# Nanobody design against a DUF4397 domain-containing protein from Clostridia

Target sequence: MFGNECCQQIVSILTDNGVVNFIISPNTYVVNEKRLRRGMNVAAFYDVNLPVPLIYPPQYQAVIITEKRPQENVMVDYFNNRLEAVNNSLKLNVGRGTDVVTPNGQRFTCNLRNRLLIVFYGATTRSIPPQTTPDKIIVMC

Starting nanobody, numbered sequentially along the chain: EVQLVESGGGLVQAGESLRLSCAASGSTISNSPGGWYRQPPGKQREGVAAITGRGSTQYAESVKGRFAISKANAKNTVYLQMNSLRPEDTAVYYCKVPIGYGIYWGQGTQVTVSS

Backbone model:
């Protein structure tokens, strides 16, 4: 299957563990349609179940990328019937102030259970799993 | 704190086998992909083998049929079985595991294959 290189870009992200490259394509969800710029603080996510090229620095197909504030945490995962992420890494206590939308910004009013969610949050409890009242959830239907 | 510790390297003769282990601590790797990279002397790091979260494997052409990657979730460990070793397999071998919010690398284990 041939790709269209003009429709793809590579973003190099400096992490604490070295440089990681992400391919941005027309299938990549860029939150708020933000044009990515050098020096922007971002969170980027790929599908761990898909094969990746065996090259260095590591290179992944970006599924989701978003600008993030330095004090902000962003998580993308499936959340179960109890709003717990896979591997029990986070539990959501959705509050009245939580902005819940679909990717185009429309308000989402159905239940959040058993869905892929992009979660923007600050503090968590010290429990297991850590719990948070997120600031924003994007529901990836 | 998440750590990856590689072991199993050493000095071997061409044609022999080694098994590398990459033990993770501080988090589970049960849904994580894993990978092995190597850096030959004087060359840049290159990918050797990868396993997806569901267990599908990939290999560099130079090692296909000789190397096998696996993951033992109960032991929180990624393995690289290296058979029919050649002098050109000499390198520092690094494991890579994306875990939770990070992509983690081990510190490396030396494999030296003499002719």
């Amino acid at each position: 299957m041939f790709g269209n290189e003009c429709c793809q870009q590579i973003v190099s992200i400096l992490t604490d563990n070295g440089v990681v490259n992400f391919i941005i394509s027309p299938n990549t969800y860029v939150v708020n349609e933000k044009r990515l710029r050098r020096g922007m603080n971002v969170a980027a996510f790929y599908d761990v179940n898909l094969p990746v090229p065996l090259i260095y620095p590591p290179q992944y197909q970006a599924v989701i990328i978003t600008e993030k504030r330095p004090q902000e945490n962003v998580m993308v995962d499936y959340f179960n019937n109890r709003l717990e992420a896979v591997n029990n890494s986070l539990k959501l206590n959705v509050g009245r102030g939580t902005d819940v939308v679909t990717p185009n910004g429309q308000r989402f009013t159905c239940n959040l259970r058993n869905r892929l969610l992009i979660v923007f949050y600050g503090a968590t409890t010290r429990s297991i799993p850590p719990q948070t009242t997120p600031d924003k959830i994007i529901v990836m239907c | 704190e998440v750590q990856l510790v590689e072991s199993g390297g050493g000095l071997v003769q061409a044609g022999e086998s080694l098994r590398l282990s990459c033990a993770a601590s501080g988090s589970t790797i049960s849904n994580s992909p894993g990978g092995w990279y190597r850096q030959p002397p004087g060359k840049q790091r290159e990918g050797v083998a990868a396993i997806t979260g569901r267990g599908s494997t990939q290999y560099a052409e130079s090692v296909k049929g000789r190397f096998a990657i696996s993951k033992a979730n109960a032991k929180n460990t990624v393995y690289l079985q290296m058979n029919s070793l050649r002098p050109e397999d000499t390198a520092v071998y690094y494991c890579k595991v994306p875990i939770g919010y990070g992509i983690y690398w081990g510190q490396g284990t030396q494999v030296t294959v003499s002719s």

All structures and effects on binding described here were computed, and none was measured.

## The CDR1 and CDR2 loops

The first mutant changed the binder's Ser30 to Ile, Asn31 to Glu and Pro33 to Tyr in CDR1, and Arg54 to Asp in CDR2. Against the target, it was predicted to perform worse than the template, meaning the best design so far, here the starting nanobody. Neither could be placed reliably on the target, so contacts could not explain the difference.

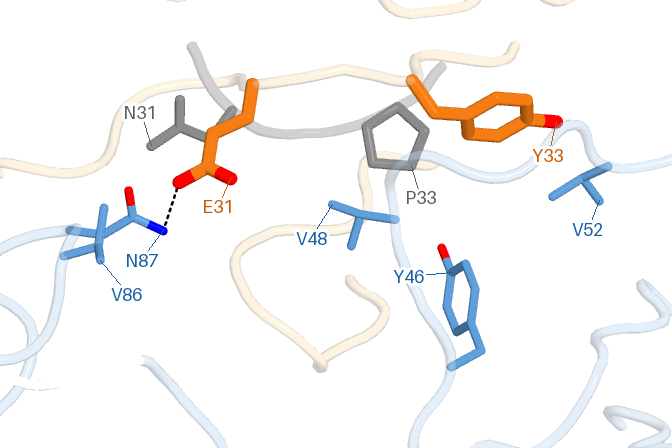
Pro33 to Tyr and Asn31 to Glu, with old side chains in gray, new ones in orange, and target residues including Tyr46, Val48 and Val52 in blue. Throughout, dashed lines are the polar contacts of just the one model drawn; only those that persist from model to model count as bonds in the text.

Changing Asn31 to Trp, Arg54 to Trp, Gln58 to Ile and Pro98 to Val probably left the binder holding the target less tightly, by prediction. These replacements added hydrophobic surface across all three CDRs, but the binding mode remained uncertain.

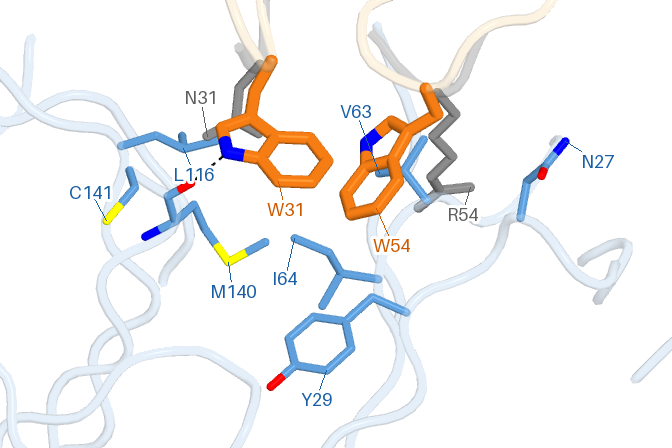
Arg54 to Trp and Asn31 to Trp, with the old binder overlaid on the new pose and target residues including Asn27, Tyr29 and Met140.

Gly53 to Leu together with Gln58 to Leu, both within CDR2, disfavored predicted binding. Again no dependable placement emerged, and neither leucine could be singled out.

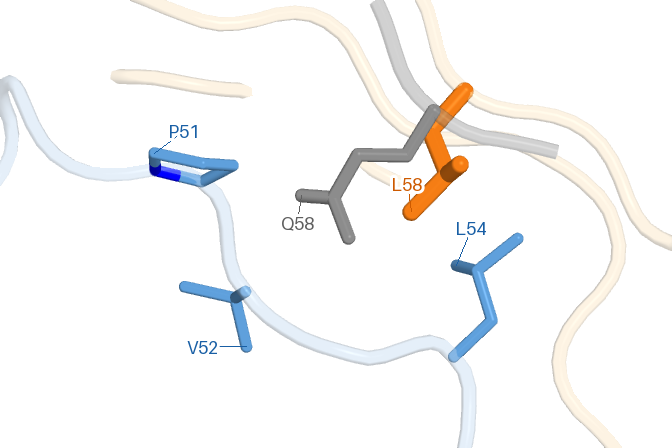
Gln58 to Leu, shown with target Pro51, Val52 and Leu54.

## CDR3 and its neighboring loops

For Ile103 to Arg in CDR3, the direction of predicted binding was downward. A long, positively charged side chain replaced a branched hydrophobic one, with no trustworthy contacts to interpret on either side. The starting nanobody remained the template.

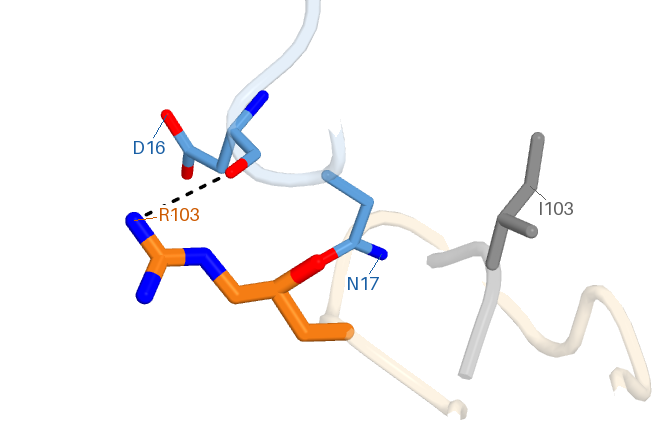
Ile103 to Arg, with the old binder overlaid on the new pose, beside target Asp16 and Asn17.

With Pro98 to Asp in CDR3, predicted affinity improved greatly over the template. The proline version had no settled position, whereas the mutant docked convincingly, with Asp98 hydrogen bonding to target Tyr46 and Tyr60 and resting against both. A carboxylate is a good acceptor for tyrosine hydroxyls, while proline's side chain offers no hydrogen bonds, so this pairing likely anchored the complex. Removing proline may also have freed the backbone. This mutant became the template.

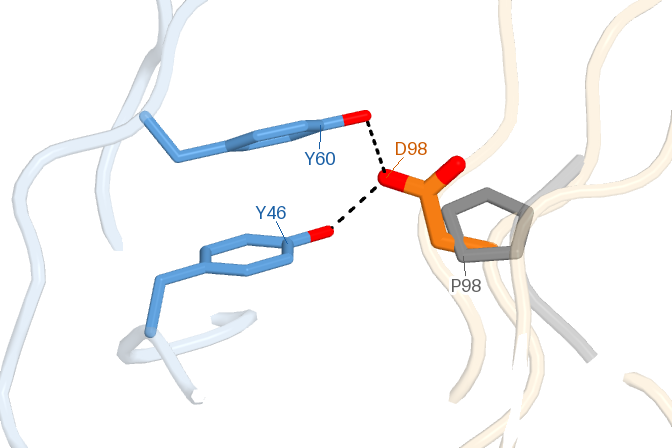
Pro98 to Asp, shown with target Tyr46 and Tyr60.

The Ser30 to Arg mutant, in CDR1, performed on par with the template in the prediction. Neither side chain made lasting contact with the target, which may explain why the added size and charge mattered little. Binder Tyr101 gained a contact with target Phe45, but the replacement was not kept.

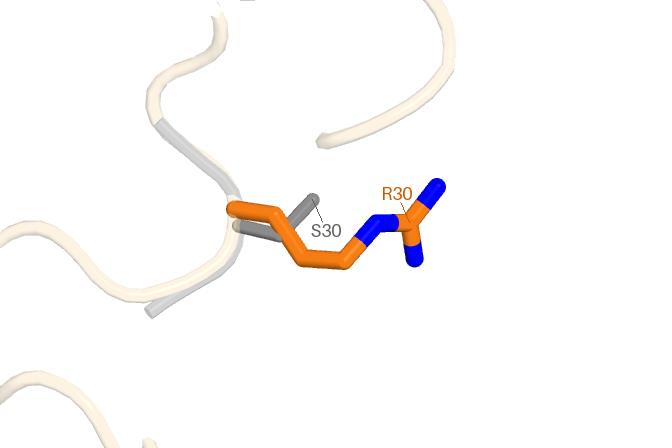
Ser30 to Arg, with no target residue near enough to be drawn.

Combining Thr52 to Val, Arg54 to Tyr, Lys96 to Phe and Ile103 to Val was expected to leave the binder attached far less tightly. In the template, Thr52 and Arg54 had lain against target Asn49, with a backbone hydrogen bond from position 54. Lys96 had touched target Pro58 and hydrogen bonded to Tyr60, while Ile103 had met target Val20 and Tyr60 and made a backbone hydrogen bond with Asn17. The mutant could no longer be placed reliably. Phenylalanine cannot supply lysine's hydrogen bond, although any of the four replacements could have contributed.

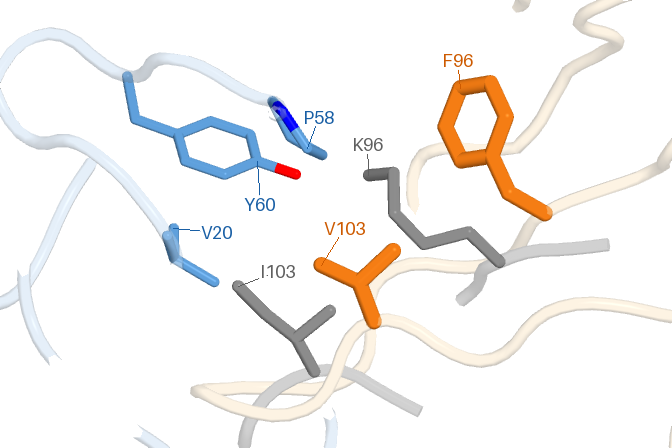
Ile103 to Val and Lys96 to Phe, shown with target Val20, Pro58 and Tyr60.

Ser56 to Ile in CDR2, paired with Asp98 to Gly, strongly disfavored modelled binding. The docking became uncertain. Ser56 had made no persistent target contact, so the likelier cause was glycine's lack of a side chain to engage target Tyr46 and Tyr60.

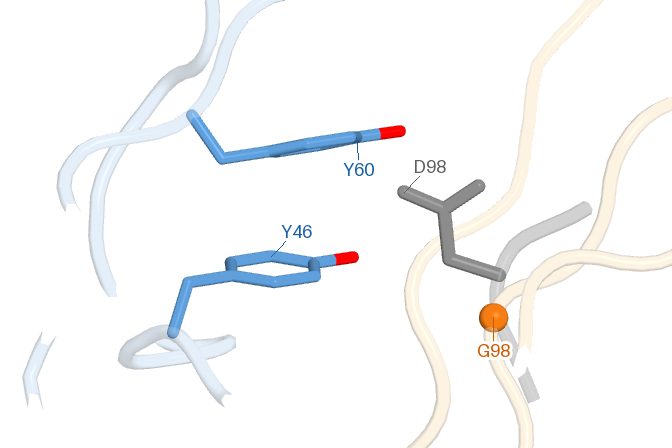
Asp98 to Gly, shown with target Tyr46 and Tyr60.

## Around the target's Val48 to Leu54 loop

Gly53 to Ala in CDR2, with Gly100 to Gln in CDR3, moved predicted binding upward. Position 53 kept its backbone-to-backbone hydrogen bond with target Val48, and the new methyl group nestled against that valine. Gly100 had only grazed target Asn88, while Gln100 brushed Met75 as well. The added nonpolar contact at Val48 was a plausible source of the gain, but the replacements were not tested separately. Both entered the template.

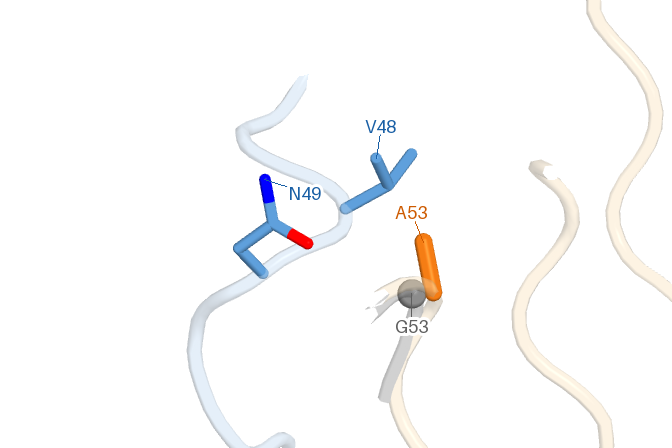
Gly53 to Ala, shown with target Val48 and Asn49.

With Ala50 to Gln in CDR2, computed affinity stayed about level with the template. Alanine had just reached target Leu54. The longer glutamine lay against target Pro51, Val52 and Leu54 and hydrogen bonded to the Val52 backbone, but binder Gln58 lost its own bond to that backbone. One glutamine apparently took over the other's job, and the template kept Ala50.

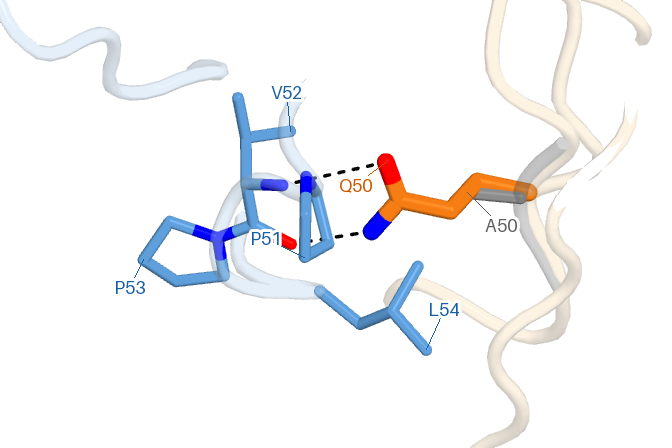
Ala50 to Gln, shown with target Pro51, Val52, Pro53 and Leu54.

## The target's tyrosine pair and the surrounding rim

The mutant carrying Tyr59 to Ala in CDR2 and Asp98 to Leu was predicted to perform far worse than the template. It lacked a credible docked position. Binder Tyr59 had only skimmed target Leu54, whereas Asp98 had bonded to target Tyr46 and Tyr60. Leucine has roughly aspartate's shape without its oxygens, suggesting that filling this space was not enough.

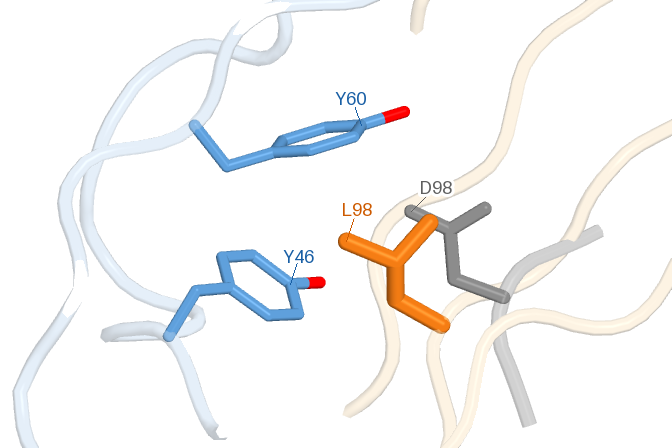
Asp98 to Leu, shown with target Tyr46 and Tyr60.

Arg54 to Thr, Tyr59 to Gln, Asp98 to Gly and Tyr104 to Val together were expected to loosen binding greatly. This mutant still docked, but Gly98 made only a glancing contact with target Tyr46 and no hydrogen bond to either tyrosine. Thr54 stayed against target Asn49 without the backbone bond, Val104 lost Tyr104's contact with target Asn17, and position 59 still skimmed Leu54. Binder Ile103 took over from Lys96 against target Pro58, and binder Thr52 gained target Pro51. Losing Asp98 probably mattered most, though it was not isolated.

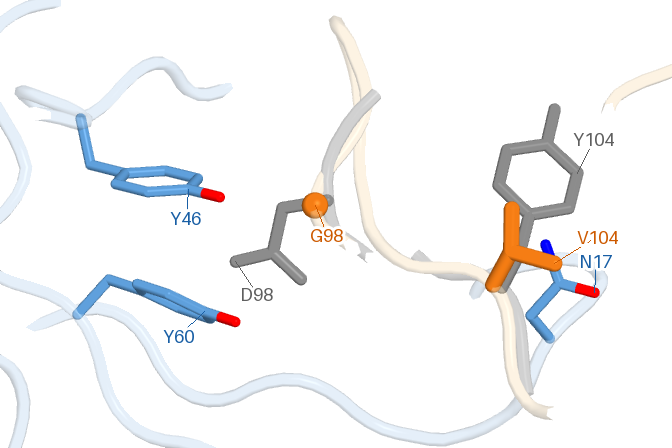
Asp98 to Gly and Tyr104 to Val, shown with target Asn17, Tyr46 and Tyr60.

Arg54 to Ser and Tyr59 to Asn in CDR2, with Tyr101 to Glu and Tyr104 to Arg in CDR3, favored predicted binding. Ser54 kept the backbone hydrogen bond to target Asn49 without arginine's additional contact, and Asn59 still grazed target Leu54. Glu101 gave up Tyr101's contact with target Met75, while Arg104 lay against target Asn17 as the tyrosine had. Elsewhere, binder Gln58 gained target Leu54, and binder Ile103 gained Pro58 but lost its backbone bond to Asn17. These mixed shifts did not clearly explain the improvement. All four replacements were carried into the template.

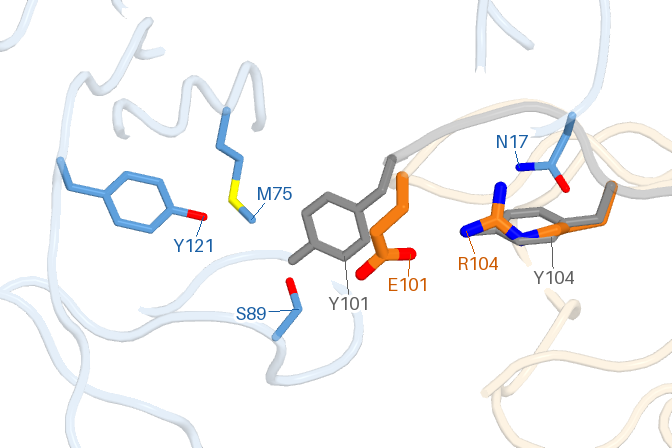
Tyr101 to Glu and Tyr104 to Arg, shown with target Asn17, Met75, Ser89 and Tyr121.

For Pro33 to Lys in CDR1 with Asp98 to Met, predicted binding went sharply downward. Pro33 had sat against target Tyr46 and Val48, a surface likely better suited to a compact ring than to a long, charged chain. Methionine could not reproduce aspartate's hydrogen bonds to the tyrosines. The placement became unreliable, and either replacement could have been responsible.

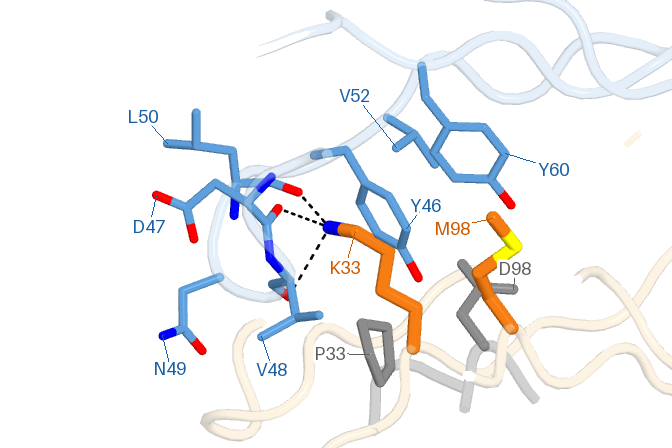
Pro33 to Lys and Asp98 to Met, shown with target residues including Tyr46, Val48 and Tyr60.

With Ser30 to Thr and Ser54 to Ala, the template's predicted affinity was roughly retained. Position 30 still had no lasting target contact. Ala54 kept the backbone hydrogen bond to target Asn49 and also leaned against it, suggesting that the serine hydroxyl was dispensable. Binder Gln100 gained a hydrogen bond to the target's Val76 backbone, while binder Gln58 lost contact with Pro51. Neither replacement was kept.

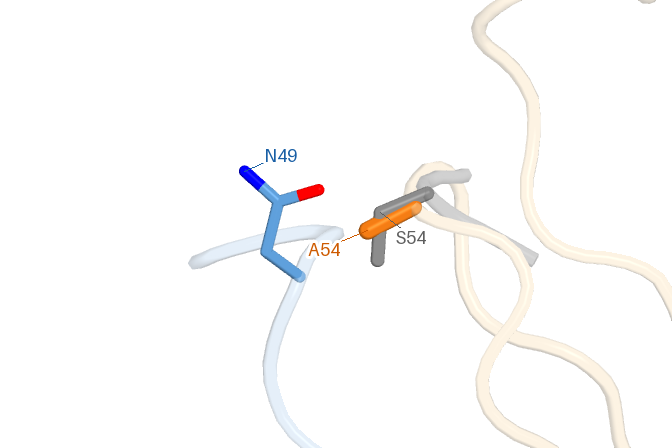
Ser54 to Ala, shown with target Asn49.

## The whole interface

The best design carried Gly53 to Ala, Arg54 to Ser, Tyr59 to Asn, Pro98 to Asp, Gly100 to Gln, Tyr101 to Glu and Tyr104 to Arg. It had a confidently modelled interface and was predicted to bind far better than the starting nanobody.

Final sequence: EVQLVESGGGLVQAGESLRLSCAASGSTISNSPGGWYRQPPGKQREGVAAITASGSTQNAESVKGRFAISKANAKNTVYLQMNSLRPEDTAVYYCKVDIQEGIRWGQGTQVTVSS

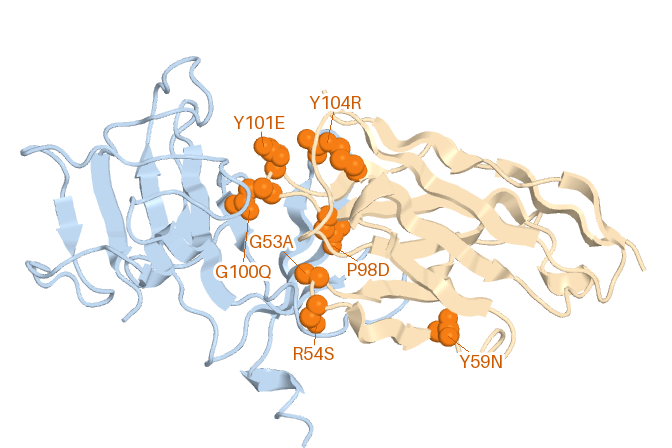
The final complex, with the target in pale blue, the binder in pale orange, and side chains that differ from the start as orange spheres.

Above all, the predictions favored polar partners for target Tyr46 and Tyr60. Binder Asp98 bonded to both, and Lys96 also bonded to Tyr60. Beside them, compact nonpolar Pro33 and Ala53 met target Val48, while positions 53 and 54 made backbone bonds to Val48 and Asn49. Serine or alanine served at 54, and Gln58 supplied a donor for the target's Val52 backbone.

In CDR3, hydrophobic Ile103 covered target Asn17, Val20 and Pro58, with Gln100 against Met75 and Arg104 against Asn17. Framework Tyr37, Arg45 and Trp105, which were never varied, surrounded target Tyr56, and Tyr37 also bonded to the Ile55 backbone.

The predictions argued against giving up Asp98, since every mutant that replaced it with glycine, leucine or methionine fared far worse, albeit alongside other replacements. They also offered no reward for arginine or threonine at position 30, away from the contact surface, or for a second glutamine competing for the target's Val52 backbone.